Biochemist: What surface does this antibody Fv cover on its target, the ubiquitin-like domain-containing protein from Lachnoclostridium sp. An196?

The target sequence: MDEKMMQRTERGIEMILAEIDVPAMGSKYDVRLDENTPVAQILEELGSFLIPGKEEQNLWLCSYDYERILPFDRTLWQTGIGDGARLLLV

The starting Fv: VH: QVQLVQSGAEVKKPGSSVKVSCKASGGTIYYIFISWVRQAPGQGLEWMGGIMLVIGLINYAQKFQGRVTITADESTSTAYMELSSLRSEDTAVYYCARLALLGFRGQVFDVWGQGTMVTVSS VL: QSVLTQPPSVSGAPGQRVTISCTGGNSNIGDGYSVHWYQQLPGAAPKLLIYGNDLRPSGVPDRFSGSQSGTSASLAITGLQADDEADYYCQSTDSADLRAFFGGGTQLTVL

The two are predicted to dock like this:
């Protein structure tokens, strides 16, 4: 397993605060995320919470800072997303 | 209901450049990934690169790195592909297409422009 | 490095079943990347036919089906019709970089 997971185990579960831009709602939200949660699960939870009634399987989570779409099968930690991240949900 | 409409056919000389436009109607290009795909006569589809303007993502196929420039203008809802140092083998139909996500397994080109024929002849 | 290989042509009679193969490798289809299929009628832009190996978008008849096993994918067309005469392309995408890879295309002739 990766070294960041080992370091986290010594310090406990790490939550991050991310700013999520949601153009469909015309707003940005400060969201606390468990960095060990896979992006696919984050998309399901954010979609149902932030965009009720929309089909969640058609959403991407993107990083403004890295200029990348976050791979669905990775955790936020594995993608390098940390505290203060600026994310886009589209 | 996004539709992609491309600029008209062009005839170019070797060594020159061509810039093809792709206008999105019924929506904006700001939040979508627009790719460019070309097809030489009688040949298959060849991905050239793409752009997602909102996050500043631009990718180029290795084959075209250094000769292709992909840009977009949110105010006109138009993406552009410029190919420089044209050669006869660049004669092709150039398509723009939206890469969309249809579930976690479907990163697909679901909307295509009509194509732009670029002919390079001396 | 991702080369997707398709037969250059296939043929079948009206009403029959044909299949078109798409063979990749361990770094694409074999590494879990889905295969998508496009139909290109003469003089037209490609049209999405099958996505995610075996899913049909709305409006595509169920006589078109897809499958994947190992490093290969397959498109099956049953009840072959004259209007199915077209070129067919498989495609895969590197999800991290959004790079697309197309197969070389297969020309389907009916009759």

Structural biologist: It covers strands bearing target W60, C62, I69 and L88, nearby loops including F72, and some helical surface. The structures and binding effects here are all computed predictions, not measurements. Numbering runs sequentially along each chain, without an antibody scheme. Each variant is made from, and compared with, the best design so far, called the parent sequence.

Biochemist: What does heavy-chain L101F, in CDR-H3, do?

Structural biologist: It is expected to hurt badly. Leucine rests against target W60 and F72. Phenylalanine keeps both and reaches target L43 and L59, while heavy-chain V54 loses target Y64. The ring may be too bulky to fit without disturbing the interface elsewhere.

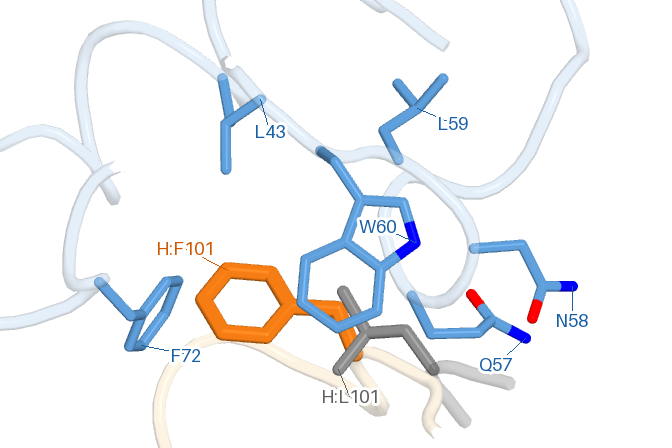
Heavy-chain L101F, with the old side chain gray, the new one orange, and target residues including L43, L59, W60 and F72 blue. In every panel, a dashed line is a polar contact in that particular model; a bond that most other predictions lack is treated as absent in the text.

Biochemist: And heavy-chain F104I, in the same loop?

Structural biologist: That is expected to hurt greatly. Phenylalanine lies against target A40 and F72, whereas with isoleucine the Fv cannot be placed reliably. A shorter, branched side chain probably cannot span the surface the ring covers.

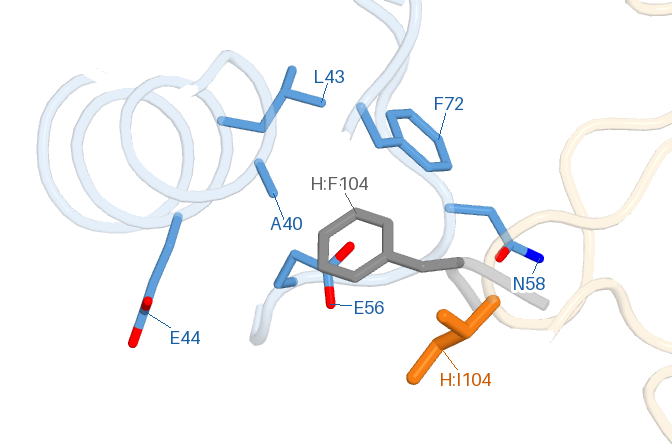
Heavy-chain F104I near target A40, L43, E44 and F72.

Biochemist: What about light-chain A96V, in CDR-L3?

Structural biologist: It is expected to help greatly, and it joins the parent sequence. Alanine has no consistent contact, but valine reaches target P71, whose nonpolar ring plausibly suits the added methyl groups. Heavy-chain F33 also gains target I69, and the heavy-chain L101 backbone hydrogen-bonds to target N58. Heavy-chain F104 trades target A40 for Q57, and heavy-chain V54 loses target Y64.

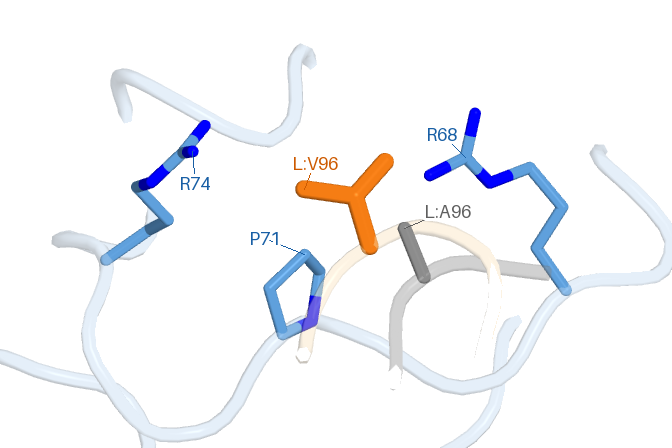
Light-chain A96V beside target R68, P71 and R74.

Biochemist: How does heavy-chain R98Y, at the base of CDR-H3, fare?

Structural biologist: It is expected to hurt severely. Arginine only grazes target N58, and tyrosine finds no lasting partner, yet the Fv shifts. Heavy-chain L101 loses target N58, W60 and F72. Heavy-chain F33 and M52 pick up target W60, and light-chain D31 forms a salt bridge with target R74, apparently without making up the loss.

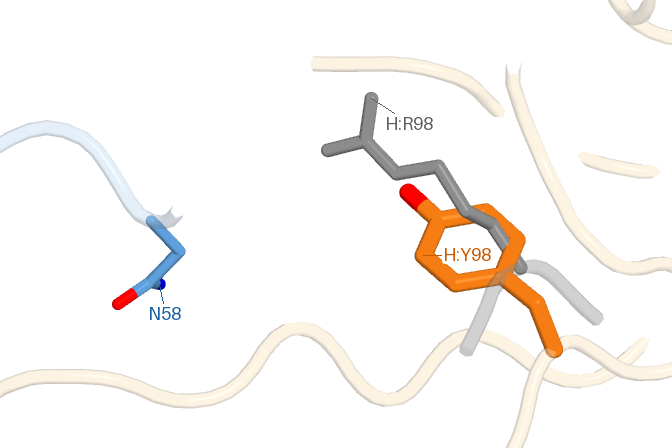
Heavy-chain R98Y with target N58.

Biochemist: What happens with heavy-chain I55V, in CDR-H2?

Structural biologist: This mutation is expected to hurt. Isoleucine lies across target C62, Y64, E67 and R68. Valine, one carbon smaller, no longer reaches Y64, and heavy-chain F104 loses target Q57. The extra reach of isoleucine seems useful on this patch.

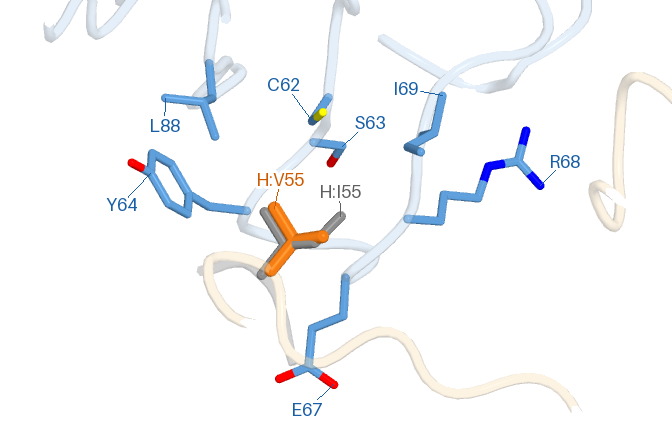
Heavy-chain I55V among target C62, Y64, E67 and R68.

Biochemist: And heavy-chain R98G?

Structural biologist: Glycine is expected to hurt a great deal. Arginine's faint contact with target N58 gives way to a complex with no dependable arrangement. So small a contact hardly explains that; perhaps arginine supports the shape of CDR-H3.

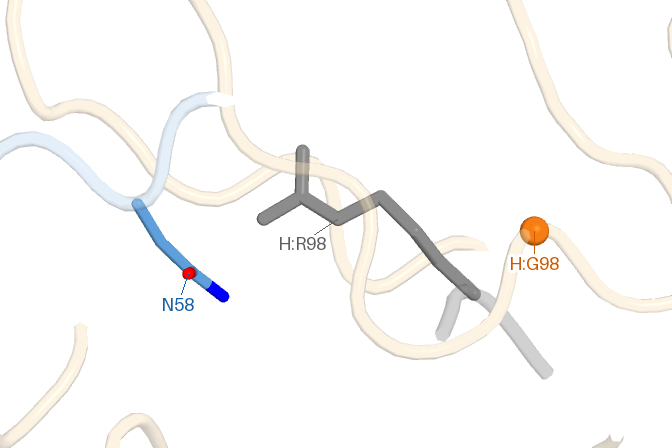
Heavy-chain R98G near target N58.

Biochemist: What about heavy-chain V54L, in CDR-H2?

Structural biologist: It is expected to hurt badly. Valine sits against target L88, but with leucine the Fv's position becomes uncertain. Both are hydrophobic, so leucine's greater length or different branching may be the difficulty.

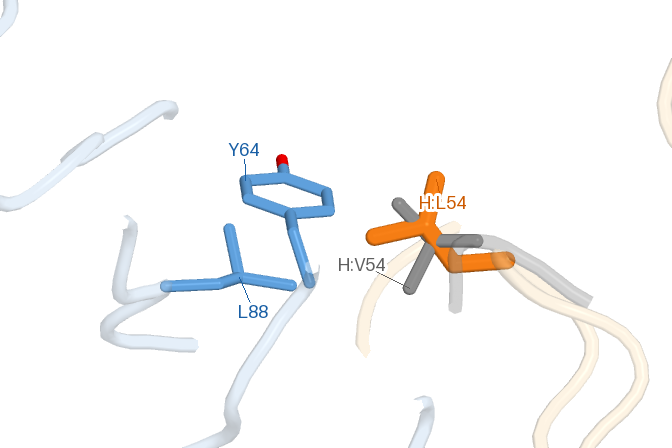
Heavy-chain V54L, overlaid on the parent's pose, with target Y64 and L88.

Biochemist: What does heavy-chain R98S do?

Structural biologist: Serine is expected to hurt severely. Where arginine brushes target N58, this variant yields no trustworthy complex. With aromatic, flexible and small polar replacements all disfavored, I suspect arginine's length or charge helps organize the antibody itself.

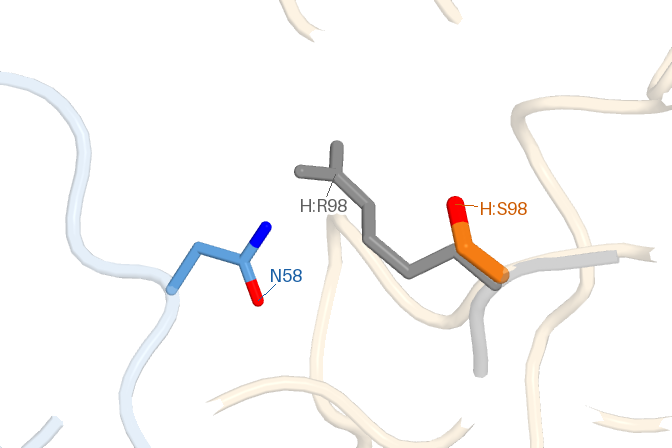
Heavy-chain R98S, superimposed on the parent's pose, beside target N58.

Biochemist: How about light-chain S95Q, in CDR-L3?

Structural biologist: That is expected to hurt. Serine nestles against target P71 and F72 and hydrogen-bonds to D73; glutamine keeps only the hydrogen bond. Light-chain V96 also loses target P71, while heavy-chain F104 and Q107 lose target L59 and F72, respectively. The longer polar side chain may hold the loop away from the surface.

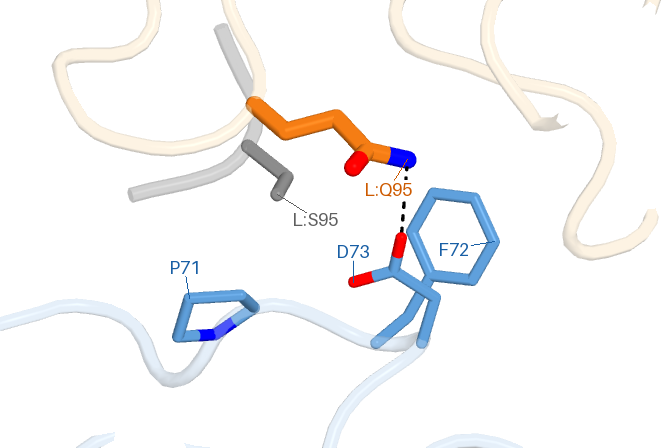
Light-chain S95Q with target P71, F72 and D73.

Biochemist: And light-chain L98F, further along that loop?

Structural biologist: It is expected to hurt greatly. Either side chain touches target I69, but with phenylalanine heavy-chain F33 loses that residue, heavy-chain G103 loses its backbone hydrogen bond with target Q57, and heavy-chain F104 trades target L59 for A40. Heavy-chain L101 gains packing with target N58, and light-chain Y33 hydrogen-bonds to target D73. The ring may crowd a spot both chains share.

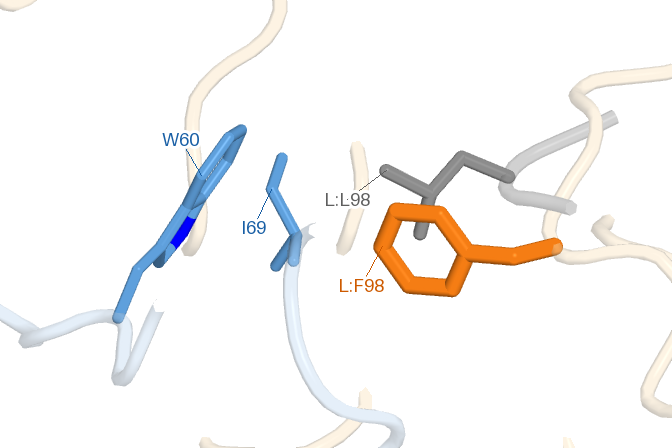
Light-chain L98F beside target W60 and I69.

Biochemist: What happens with heavy-chain V54G?

Structural biologist: Removing that side chain is expected to hurt badly. Nothing is left to cover target L88, and the modelled complex is unreliable. Since leucine also fares poorly, the site seems to favor valine's compact, branched shape.

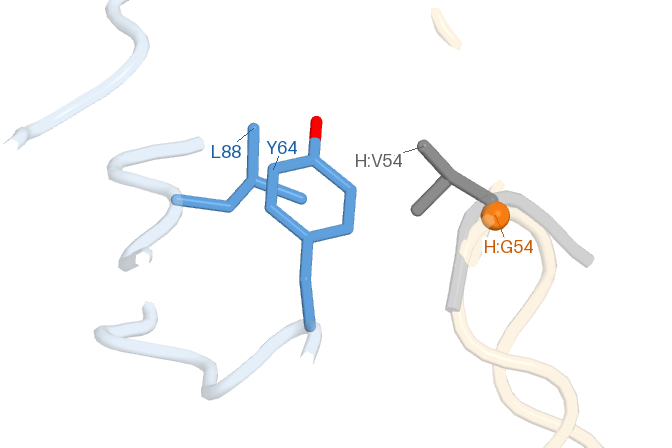
Heavy-chain V54G, placed on the parent's pose, near target Y64 and L88.

Biochemist: What about heavy-chain L57Q, in CDR-H2?

Structural biologist: It is expected to help, so the parent sequence now carries it too. Leucine simply touches target I69. Glutamine lies along target R68 and hydrogen-bonds to the I69 backbone, something leucine's side chain cannot do. That may settle the loop, since heavy-chain M52 gains target W60 and heavy-chain I55 gains target I69.

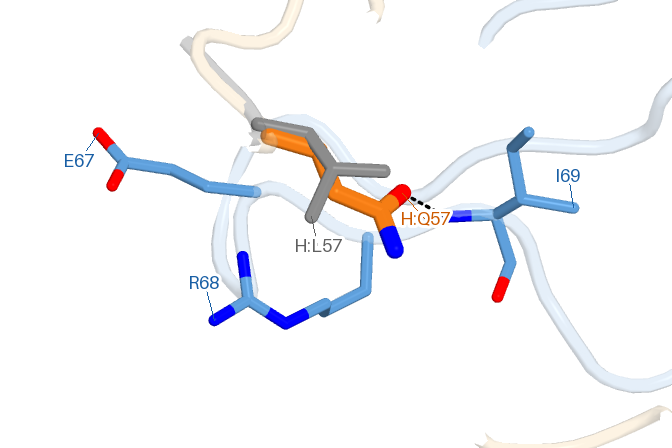
Heavy-chain L57Q alongside target E67, R68 and I69.

Biochemist: How does heavy-chain L101N fare?

Structural biologist: Asparagine is expected to hurt. It keeps leucine's contact with target W60 but loses F72, while hydrogen-bonding to the target L59 backbone and, through its own backbone, to target N58. Light-chain Y33 and L98 gain target D73 and W60, respectively, but heavy-chain F104 leaves target L43, E44 and L59. The new polar bonds apparently cannot replace the lost packing.

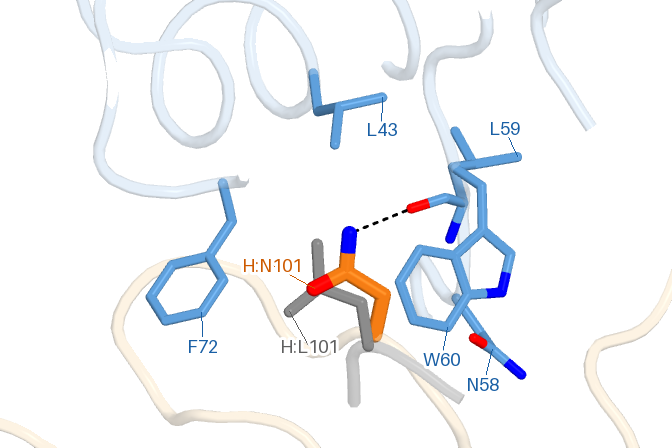
Heavy-chain L101N among target N58, L59, W60 and F72.

Biochemist: And light-chain S95Y?

Structural biologist: It is expected to make little difference, so serine stays. Tyrosine leans against target F72 and D73, giving up serine's contact with P71 and hydrogen bond to D73. Ring packing may offset those losses, so size alone is unlikely to explain the glutamine result.

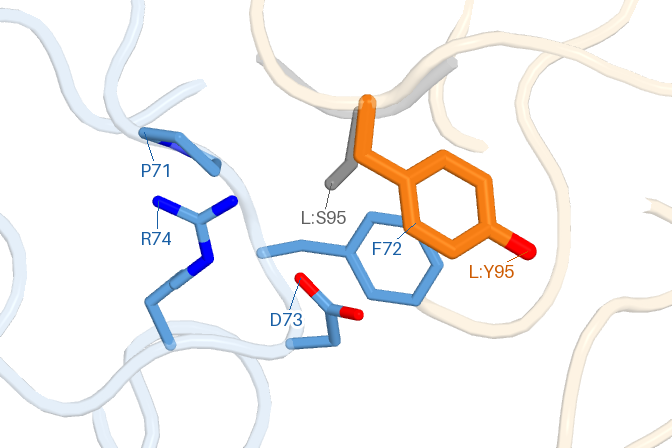
Light-chain S95Y near target P71, F72, D73 and R74.

Biochemist: What does heavy-chain I55H do?

Structural biologist: This one is expected to hurt severely. Isoleucine now spans target C62, Y64, E67, R68 and I69, whereas histidine leaves the Fv without a convincing placement. A flat, polar ring probably fits poorly where a branched hydrocarbon sits.

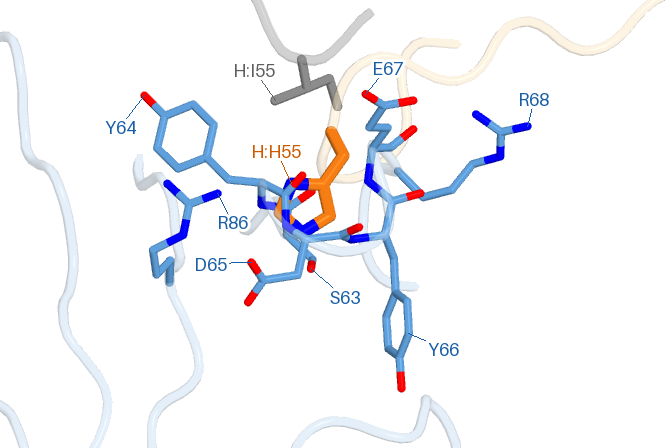
Heavy-chain I55H, overlaid on the parent's pose, with target residues including Y64, E67 and R68.

Biochemist: How about heavy-chain Y31I, in CDR-H1?

Structural biologist: It is expected to hurt a great deal. Tyrosine covers target P23 and V90, and with isoleucine no clear binding arrangement is predicted. Aromatic rings often stack well against proline, which may be what isoleucine lacks.

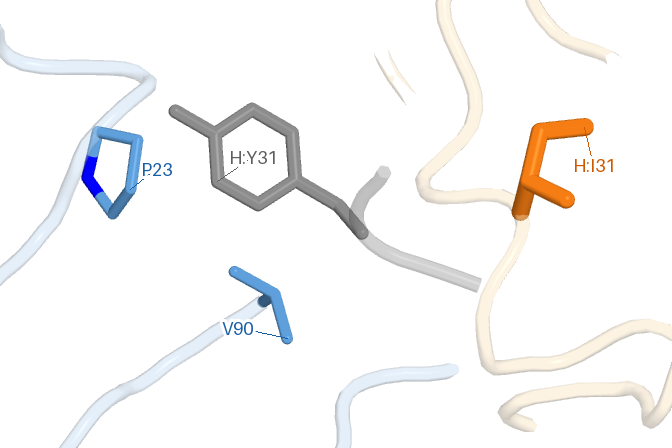
Heavy-chain Y31I, superimposed on the parent's pose, beside target P23 and V90.

Biochemist: And heavy-chain L102I, in CDR-H3?

Structural biologist: The expected effect is about neutral, and leucine stays. Leucine skims target Q57 and N58, while isoleucine meets target E56. Heavy-chain L101 gains a backbone hydrogen bond with target L59, and heavy-chain F104 moves from target L43, E44 and L59 to P38 and Q41. The gains and losses seem to cancel.

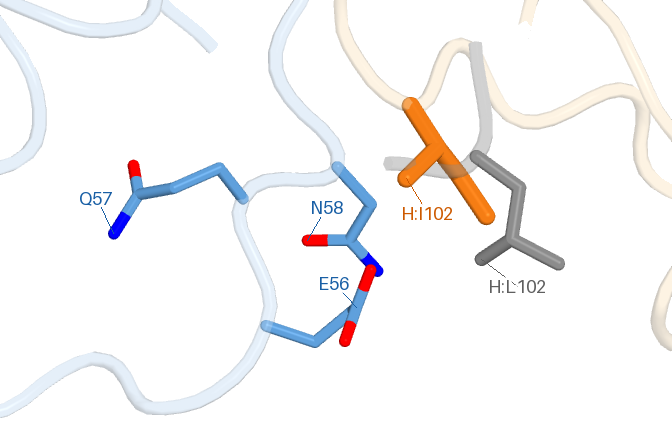
Heavy-chain L102I near target E56, Q57 and N58.

Biochemist: Which design comes out best overall?

Structural biologist: The one with light-chain A96V + heavy-chain L57Q. Together they are expected to help greatly relative to the start, and the interface is predicted with confidence.

Its sequence: VH: QVQLVQSGAEVKKPGSSVKVSCKASGGTIYYIFISWVRQAPGQGLEWMGGIMLVIGQINYAQKFQGRVTITADESTSTAYMELSSLRSEDTAVYYCARLALLGFRGQVFDVWGQGTMVTVSS VL: QSVLTQPPSVSGAPGQRVTISCTGGNSNIGDGYSVHWYQQLPGAAPKLLIYGNDLRPSGVPDRFSGSQSGTSASLAITGLQADDEADYYCQSTDSVDLRAFFGGGTQLTVL

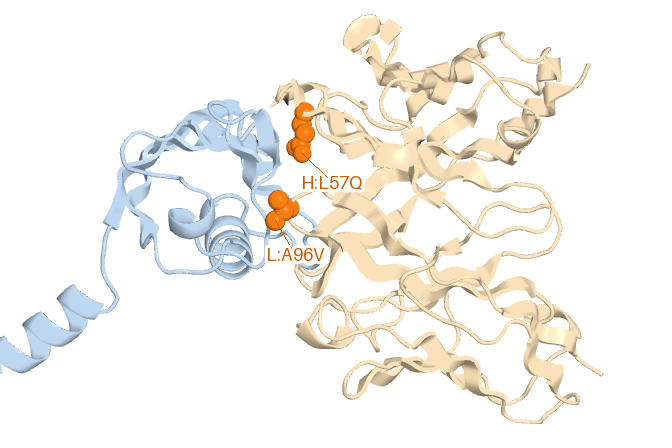
The whole final complex, with the target pale blue, the binder pale orange, and the side chains of light-chain A96V + heavy-chain L57Q as orange spheres.

Biochemist: So what does this target want from a binder?

Structural biologist: The predictions favor closely fitted hydrophobic side chains over target W60, I69 and F72, supplied by heavy-chain F33, M52 and L101 and light-chain L98. Around them, they favor aromatic rings at heavy-chain 31, against target P23 and V90, and at heavy-chain 104, against target L43, E44 and L59. Branched aliphatic residues suit the other patches: heavy-chain V54 on target L88, heavy-chain I55 around target C62 and Y64, and light-chain V96 on target P71.

Polar groups are favored where they make a hydrogen bond while preserving packing, as heavy-chain Q57 does with the target I69 backbone and light-chain S95 does with target D73. There is some latitude, with tyrosine tolerated at light-chain 95 and isoleucine at heavy-chain 102.

The predictions argue against enlarging heavy-chain L101 or light-chain L98 to phenylalanine, resizing heavy-chain V54, trimming heavy-chain I55, or making heavy-chain 55 or 101 polar. They also favor keeping heavy-chain R98, which seems to matter far more than its slight contact with the target suggests.